# Designing a Minibinder Against a HicA-Family Toxin

The surface this binder covers is a greasy patch shared by the target's strands and helices, edged with charged and polar residues. The target is an addiction module toxin of the HicA family, from bacteria. The binder is a 69-residue minibinder that reaches the patch with two helices.

All structures here are models, and the effect of each mutation is computed from interface scores, not tested by experiment.

Target sequence: MSKLPIIKARQLFKVLKLLGFTQTHGKGSHFFFAHPDGRTTVVPVHPKEDIGKGLLRAILRDIEISVDRLNDLLKSKL

Starting binder sequence: MPMSEEEYEARAEERAAEERRILAGFIREQRRRGASPELIDRKVRRIRRLFDIMWEELEERRRRRRRRR

Modelled complex:
Amino acid sequence: MSKLPIIKARQLFKVLKLLGFTQTHGKGSHFFFAHPDGRTTVVPVHPKEDIGKGLLRAILRDIEISVDRLNDLLKSKL
Amino acid sequence: MPMSEEEYEARAEERAAEERRILAGFIREQRRRGASPELIDRKVRRIRRLFDIMWEELEERRRRRRRRR
């Protein structure tokens, strides 16, 4: 059973870019991402804090990937 | 931990105002791109849910730092 990783916003930005999402705009500490197929999400940034587990799960739901897929992408060293 | 109820409420109001401003910007951008009102409403609901989750998690962290046995 895969464990939800503890990550920061910068790591999640890398994953989003690998999946084909691009940043459409940011406002203060909130960054919006969109995919050409219409999927969107928002990532709130707190520079020195890990992304909360509930928030990360909600973002994964928006971008439609599993925890296993997330962990695989994090291992790509990007 | 010296944060009063009044101070906590002020911070919560600041976050709510910021979230409203962010959502207004998102809605304007989506309208500019021609998104239907129905699609915009669905996306706004998802964004609001993410904000609620974030707020709840920040509050949970605050309670954990204040006190426990």

In the starting model, helix 2 of the binder does most of the greasy work. Its L50 packs on the target's V42, L55 and A58, while I47, F51, I53 and M54 cover neighbouring ground. Binder E57 hydrogen-bonds to the backbone of the target's G54 and L55. On helix 1, binder I22 and F26 meet the target's F32, and binder R21 sits close to K27, a residue of like charge.

Each round below changes three binder residues at once in the parent sequence, the best design so far. A round's result therefore belongs to the trio, not to any one mutation.

## L50H, E57K, L58A

If you have time, could you check whether L50H, E57K and L58A together give the target a stronger partner than the parent sequence? No, the prediction is a much weaker one, and the parent stays. All three sit on helix 2, where L50 fills the greasy patch, E57 holds the backbone of the target's G54 and L55, and L58 packs on H46. The model finds no reliable pose for the variant, so its new contacts can't be read. One likely factor is that E57K swaps a negative charge for a positive one, which cannot make the same hydrogen bonds.

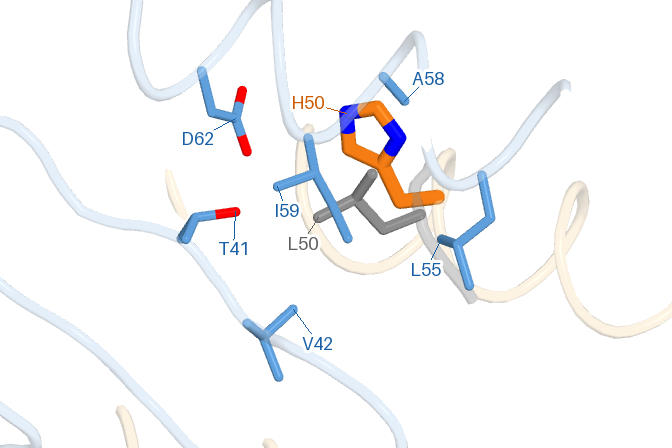
Close-up of L50H laid onto the earlier design's pose, with the old side chain gray, the new one orange and the target's residues blue, including V42, L55 and A58. The close-ups each come from a single predicted structure, whose polar contacts are dashed; the text follows the consensus of the predictions, so the two can differ.

## R15I, M54I, R62E

Does the variant with R15I, M54I and R62E gain or lose affinity for the target? It is predicted to lose a great deal, so the parent sequence is kept. Before the change, binder M54 packs on the target's P44 and L55, while R15 and R62 have no steady contact. Again no dependable pose emerges, and the old contacts alone don't explain so large a drop.

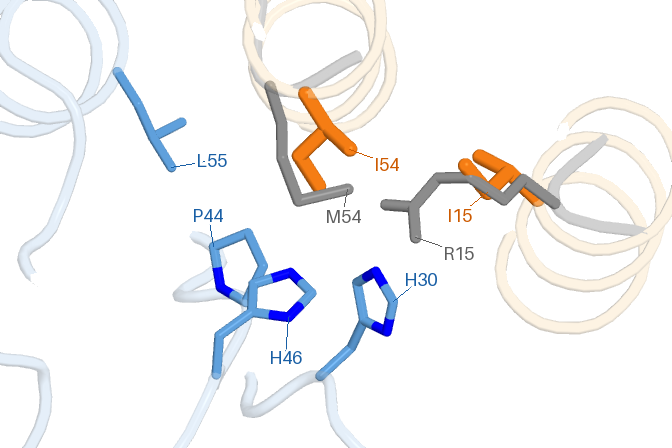
Close-up of M54I and R15I laid onto the earlier design's pose, near the target's H30, P44, H46 and L55.

## R15I, G25N, L50I

Quick sanity check on R15I, G25N and L50I: gain, loss or wash? A large predicted gain, and all three mutations carry forward into a new parent. Binder I50 still packs on the target's L55 and A58, gives up V42, and adds I59 and D62. I15 only grazes H30, and N25 finds no steady partner. The whole pose shifts, though: binder R11 now packs on the target's H46 and forms a salt bridge with E49, and E14 hydrogen-bonds to S29. The new charge pairing probably helps, but the trio can't be untangled.

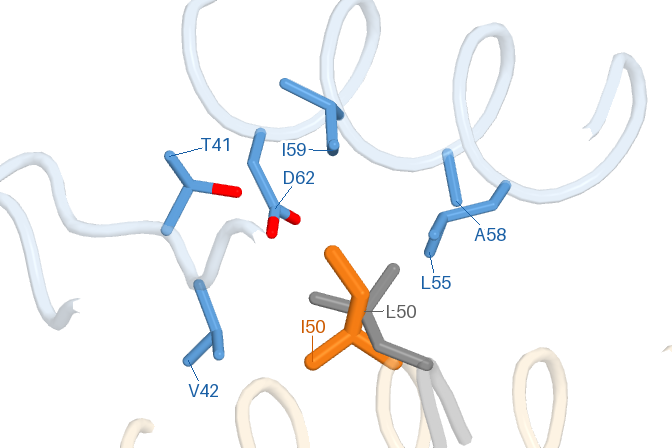
Close-up of L50I beside the target's V42, L55, A58, I59 and D62.

## E14S, I50R, I53M

What do E14S, I50R and I53M do to the strength of the complex? They are predicted to weaken it greatly, and the parent stays. In the parent, binder E14 hydrogen-bonds to the target's S29 and H46, I50 packs among L55, A58 and I59, and I53 packs on L55. The variant has no trustworthy pose. I50R is a plausible culprit, since it puts a charge where the target is mostly greasy.

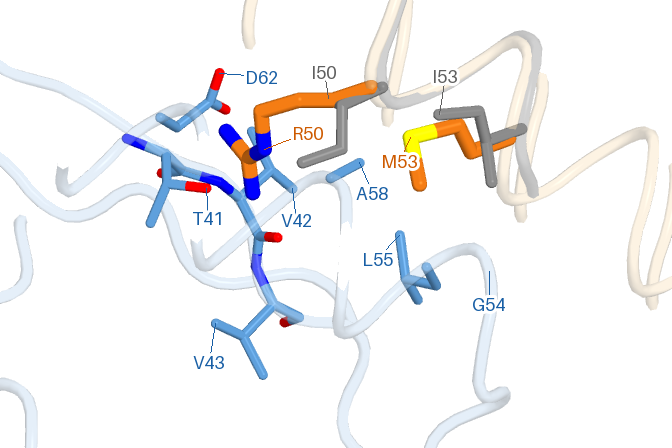
Close-up of I50R and I53M laid onto the earlier design's pose, near the target's V42, G54, L55, A58 and D62.

## R11Y, I15T, A16L

Do R11Y, I15T and A16L, all on helix 1, sacrifice binding strength? Yes, a large amount by prediction, so the parent is unchanged. Binder R11 had packed on the target's H46 and bridged to E49; Y11 merely brushes S29. Binder E14 loses its hydrogen bonds to S29 and H46, while E19 gains one to H30. T15 still just touches H30, and L16, like A16, touches nothing steadily. Tyrosine has no positive charge to offer E49, which may be part of the loss.

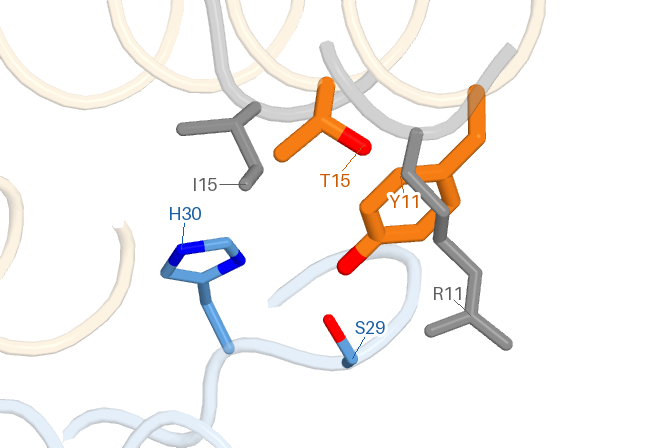
Close-up of R11Y and I15T, with the old binder laid onto the new pose, near the target's S29 and H30.

## F51Y, I53E, E57D

Could F51Y, I53E and E57D make a stronger partner for the target than the parent sequence? No, a much weaker one is expected, and the parent stays. On helix 2, binder F51 packs on the target's H30 and V42, I53 on L55, and E57 holds the backbone of G54 and L55. The variant's pose can't be trusted. I53E probably hurts by setting a charge against greasy L55.

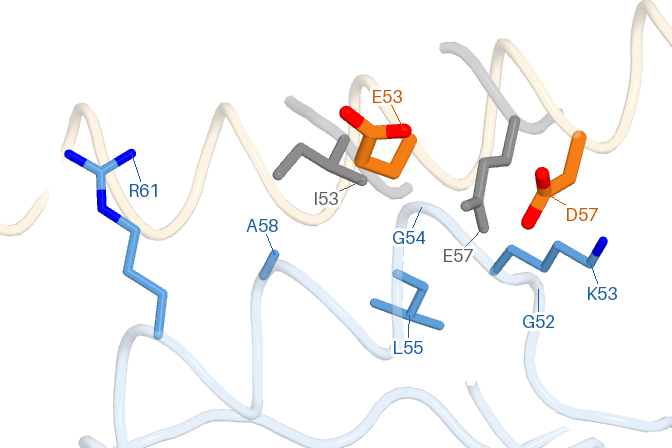
Close-up of E57D and I53E near the target's G52, G54, L55 and A58.

## E18D, M54E, E59Q

Does the variant with E18D, M54E and E59Q gain or lose affinity? It is predicted to gain, and all three mutations join the parent sequence. Binder D18 keeps its hydrogen bonds to the target's H30 and the backbone of S29. E54 gives up packing on V42 and L55 but gains a hydrogen bond to H30. Position 59 has no steady contact either way. Some contacts vanish elsewhere, including E14 to H46. A polar partner for H30 may offset the lost greasy packing.

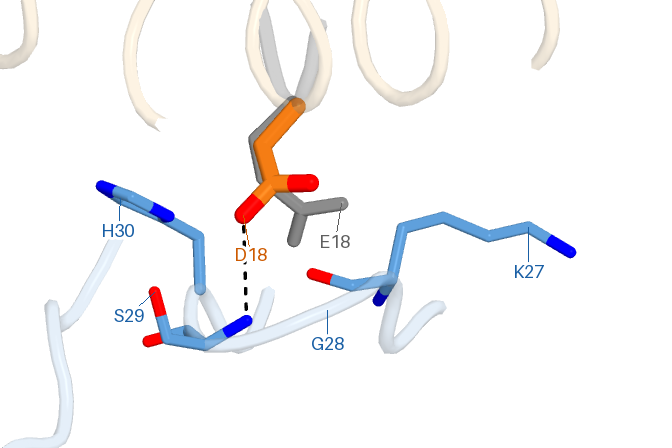
Close-up of E18D near the target's K27, G28, S29 and H30.

## I15Y, I50V, E57D

Gain, loss or wash for I15Y, I50V and E57D? A large predicted loss, so the parent holds. Binder Y15 actually adds contacts, packing on the target's H30 and H46 and hydrogen-bonding to H46. But V50 keeps only V42, dropping A58 and I59, and D57 loses every contact E57 had. Both new helix 2 side chains are shorter, which probably leaves them with less reach.

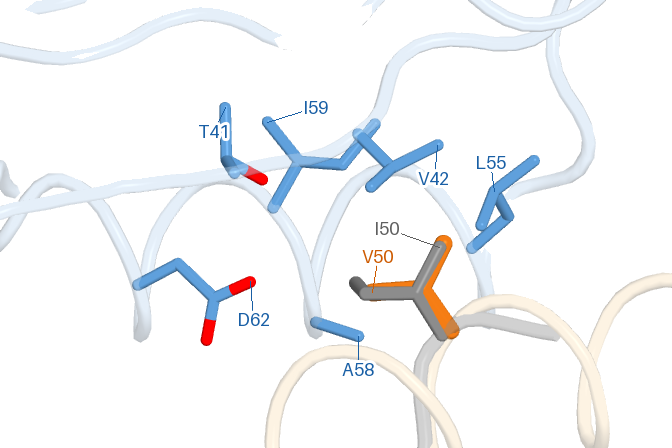
Close-up of I50V near the target's V42, L55, A58 and I59.

## R11W, K43L, E57A

What do R11W, K43L and E57A do to the strength of the complex? They are predicted to weaken it, and the parent remains. Binder W11 still packs on the target's H46 but loses the salt bridge with E49. L43 loses the hydrogen bond to the backbone of G38, and A57 touches nothing steadily. Three polar or charged partnerships disappear together, a likely reason for the loss.

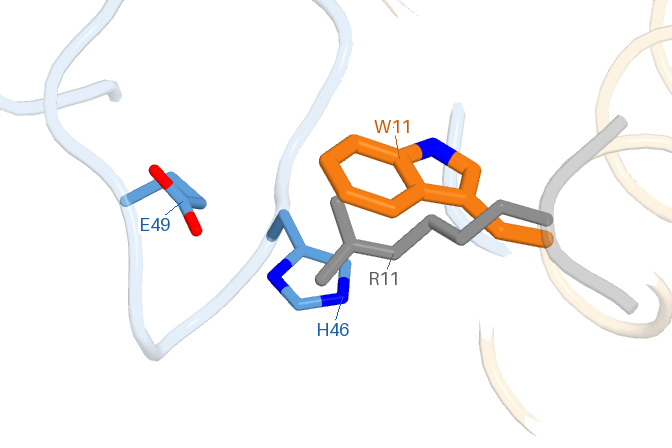
Close-up of R11W near the target's H46 and E49.

## I15H, I50D, F51E

Is binding strength sacrificed by I15H, I50D and F51E? Yes, heavily, according to the prediction, and the parent is kept. Binder I50 packs on the target's V42, A58 and I59, and F51 on H30 and V42. No reliable pose replaces them. Two acids facing greasy V42 are a probable cause.

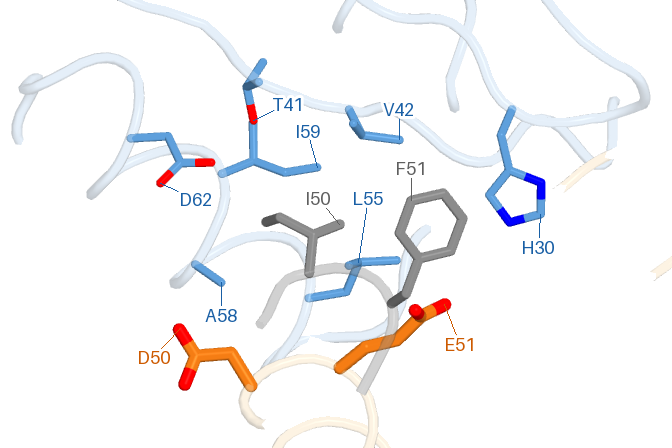
Close-up of F51E and I50D laid onto the earlier design's pose, near the target's H30, V42, A58 and I59.

## R11Q, I22T, E57V

Would R11Q, I22T and E57V give the target a stronger partner? No, a weaker one is predicted, and the parent stays. Binder Q11 and V57 have no steady contacts, so the bridge to the target's E49 and the hydrogen bonds to the backbone of G54 and L55 are gone. T22 trades H30 and V42 for F32. Binder I50 picks up P44 and L55, but losing the charged side chains at 11 and 57 plausibly costs more.

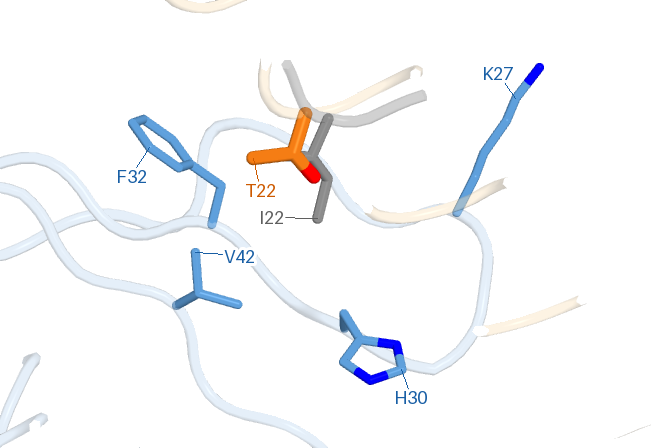
Close-up of I22T near the target's K27, H30, F32 and V42.

## R21D, N25Y, I50L

Does the variant with R21D, N25Y and I50L gain affinity for the target or lose it? It is predicted to gain, and all three mutations carry forward, which returns position 50 to its original leucine. Binder D21 hydrogen-bonds to the target's H25 and packs on K27. Y25 hydrogen-bonds to T24 and packs on T24, H25 and F32. L50 keeps V42, A58 and I59 and adds T41 and L55. An acid beside K27 is a better charge match than arginine, which may contribute.

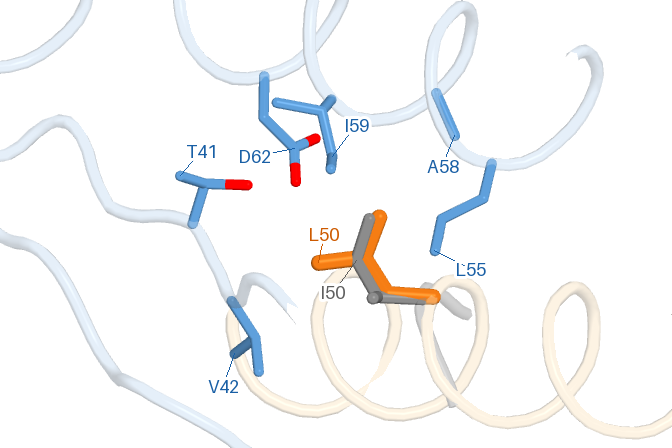
Close-up of I50L near the target's T41, V42, L55, A58 and I59.

## F26I, E54Y, E57D

F26I, E54Y and E57D: gain, loss or wash? A large loss is predicted, and the parent stays. Binder I26 still packs on the target's F32. Y54 gains V42 and L55 but loses its hydrogen bond to H30. D57 only skims G52, and L50 lets go of T41 and I59. The shorter acid at 57 probably can't hold the backbone as glutamate does.

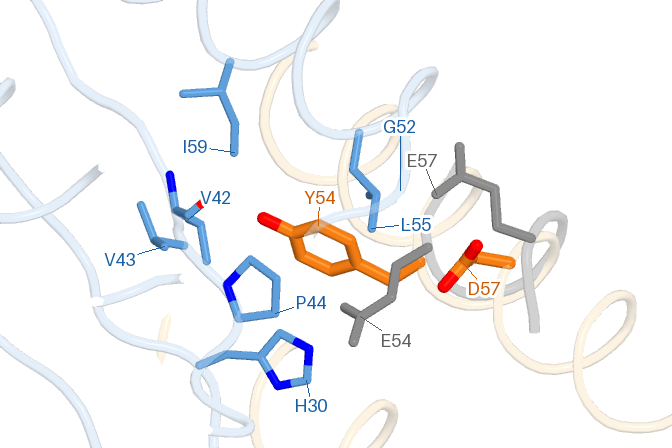
Close-up of E54Y and E57D near the target's H30, V42, P44, G52 and L55.

## R11Y, D18E, E57Q

What happens to the strength of the complex with R11Y, D18E and E57Q? It is predicted to fall sharply, so the parent is retained. Binder Y11 keeps its contacts with the target's H46 but not the salt bridge with E49. E18 still bonds around S29 and H30 but loses K27. Q57 stays on G52 without the backbone hydrogen bonds. Lost charge pairing at 11 is a reasonable suspect, though the contacts don't clearly account for so large a drop.

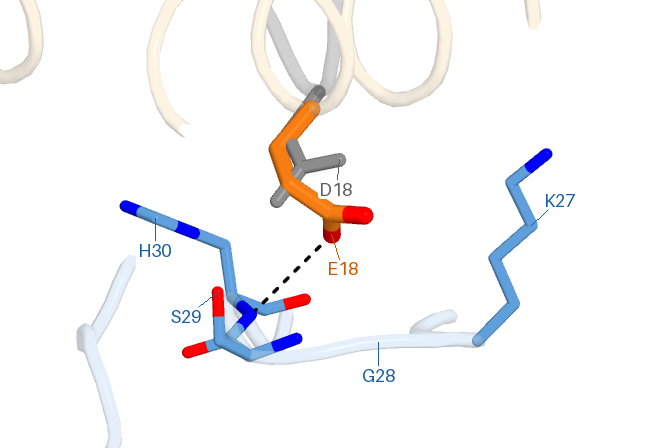
Close-up of D18E near the target's K27, G28, S29 and H30.

## R11E, F26I, I53V

Do R11E, F26I and I53V sacrifice binding strength? Yes, the model predicts a loss, and the parent stays. Binder I26 and V53 keep the contacts of the residues they replace, with F32 and with G54 and L55. E11 barely meets the target's H46, and binder R61 loses its own salt bridge with E49. Placing an acid near acidic E49 likely works against binding.

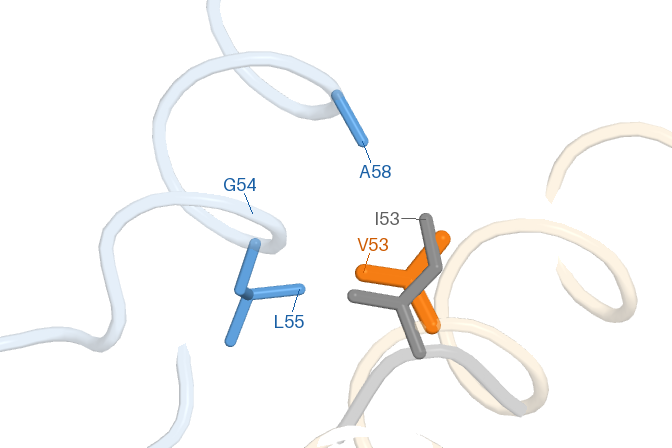
Close-up of I53V near the target's G54, L55 and A58.

## D21Y, F51N, E57Q

Do D21Y, F51N and E57Q together make a stronger partner than the parent sequence? No, a weaker one by prediction, and the parent is unchanged. Binder Q57 keeps all of E57's contacts here. Y21 loses the hydrogen bond to the target's H25, and N51 loses H30 and V42 altogether. Small, polar asparagine is probably a poor stand-in for phenylalanine on a greasy surface.

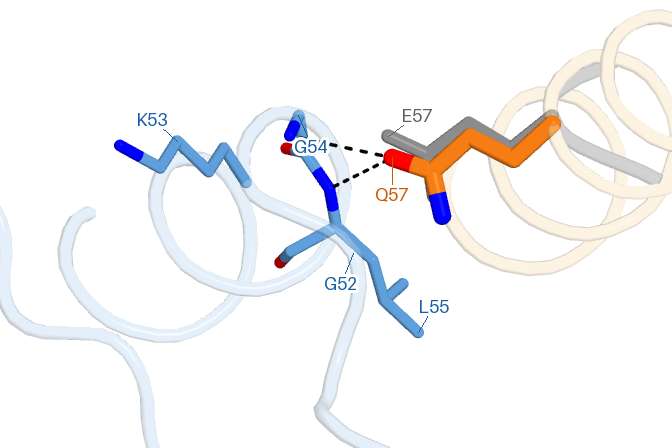
Close-up of E57Q near the target's G52, K53, G54 and L55.

## R11Y, R49Q, E57Q

Is affinity gained or lost with R11Y, R49Q and E57Q? Lost, the model predicts, and the parent sequence stands. Binder Y11 holds the target's H46 but drops the salt bridge with E49. Q49 just touches the target's R61, and Q57 again keeps E57's contacts. The missing charge pair at 11 is the clearest change, and a plausible reason.

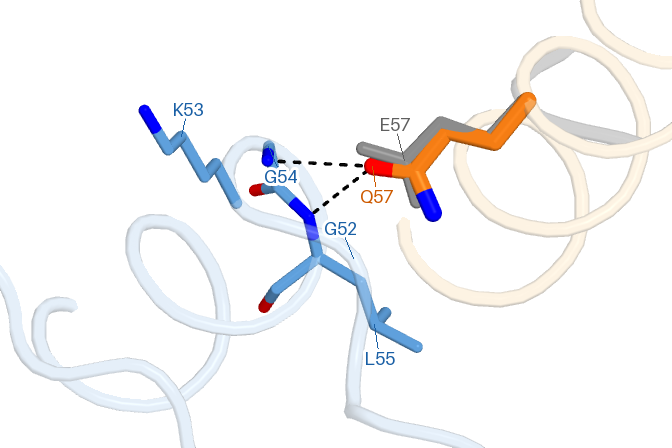
Close-up of E57Q in the R11Y, R49Q background, near the target's G52, K53, G54 and L55.

## The best design

The overall best is the parent formed by R21D, N25Y and I50L. Compared with the start, it carries R15I, E18D, R21D, G25Y, M54E and E59Q, and it is predicted to bind far more strongly.

Final binder sequence: MPMSEEEYEARAEEIAADERDILAYFIREQRRRGASPELIDRKVRRIRRLFDIEWEELQERRRRRRRRR

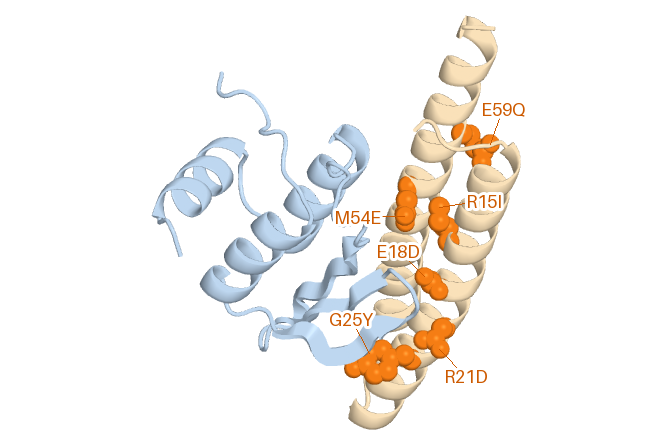
The whole final complex, with the target pale blue, the binder pale orange and the side chains that differ from the start shown as orange spheres.

## What this target wants from a binder

The predictions favor a large greasy side chain at binder position 50, against the target's V42, L55, A58 and I59. Leucine and isoleucine both appear in gaining rounds; valine, histidine, arginine and aspartate appear only in losing ones. Nearby, F51 and I53 look worth keeping, since every replacement tried sits in a losing round.

At position 11 they favor arginine, which pairs with the target's E49. Tyrosine, tryptophan, glutamine and glutamate all lose that bridge, and all fall in losing rounds. At 57 they favor glutamate on the backbone of G54 and L55. Every substitute loses in company, but glutamine twice keeps the contacts, so its own cost is unclear.

Around the target's K27, H25 and H30, acids suit positions 18, 21 and 54, and tyrosine suits 25 beside T24. These arrive in gaining trios, so their separate shares are unknown. Isoleucine at 15 appears in both a gaining and a losing round, and its value stays open.

What to avoid, on these predictions, is charge pointed into the greasy patch from 50, 51 or 53, an acid at 11 facing E49, and a shortened side chain at 57.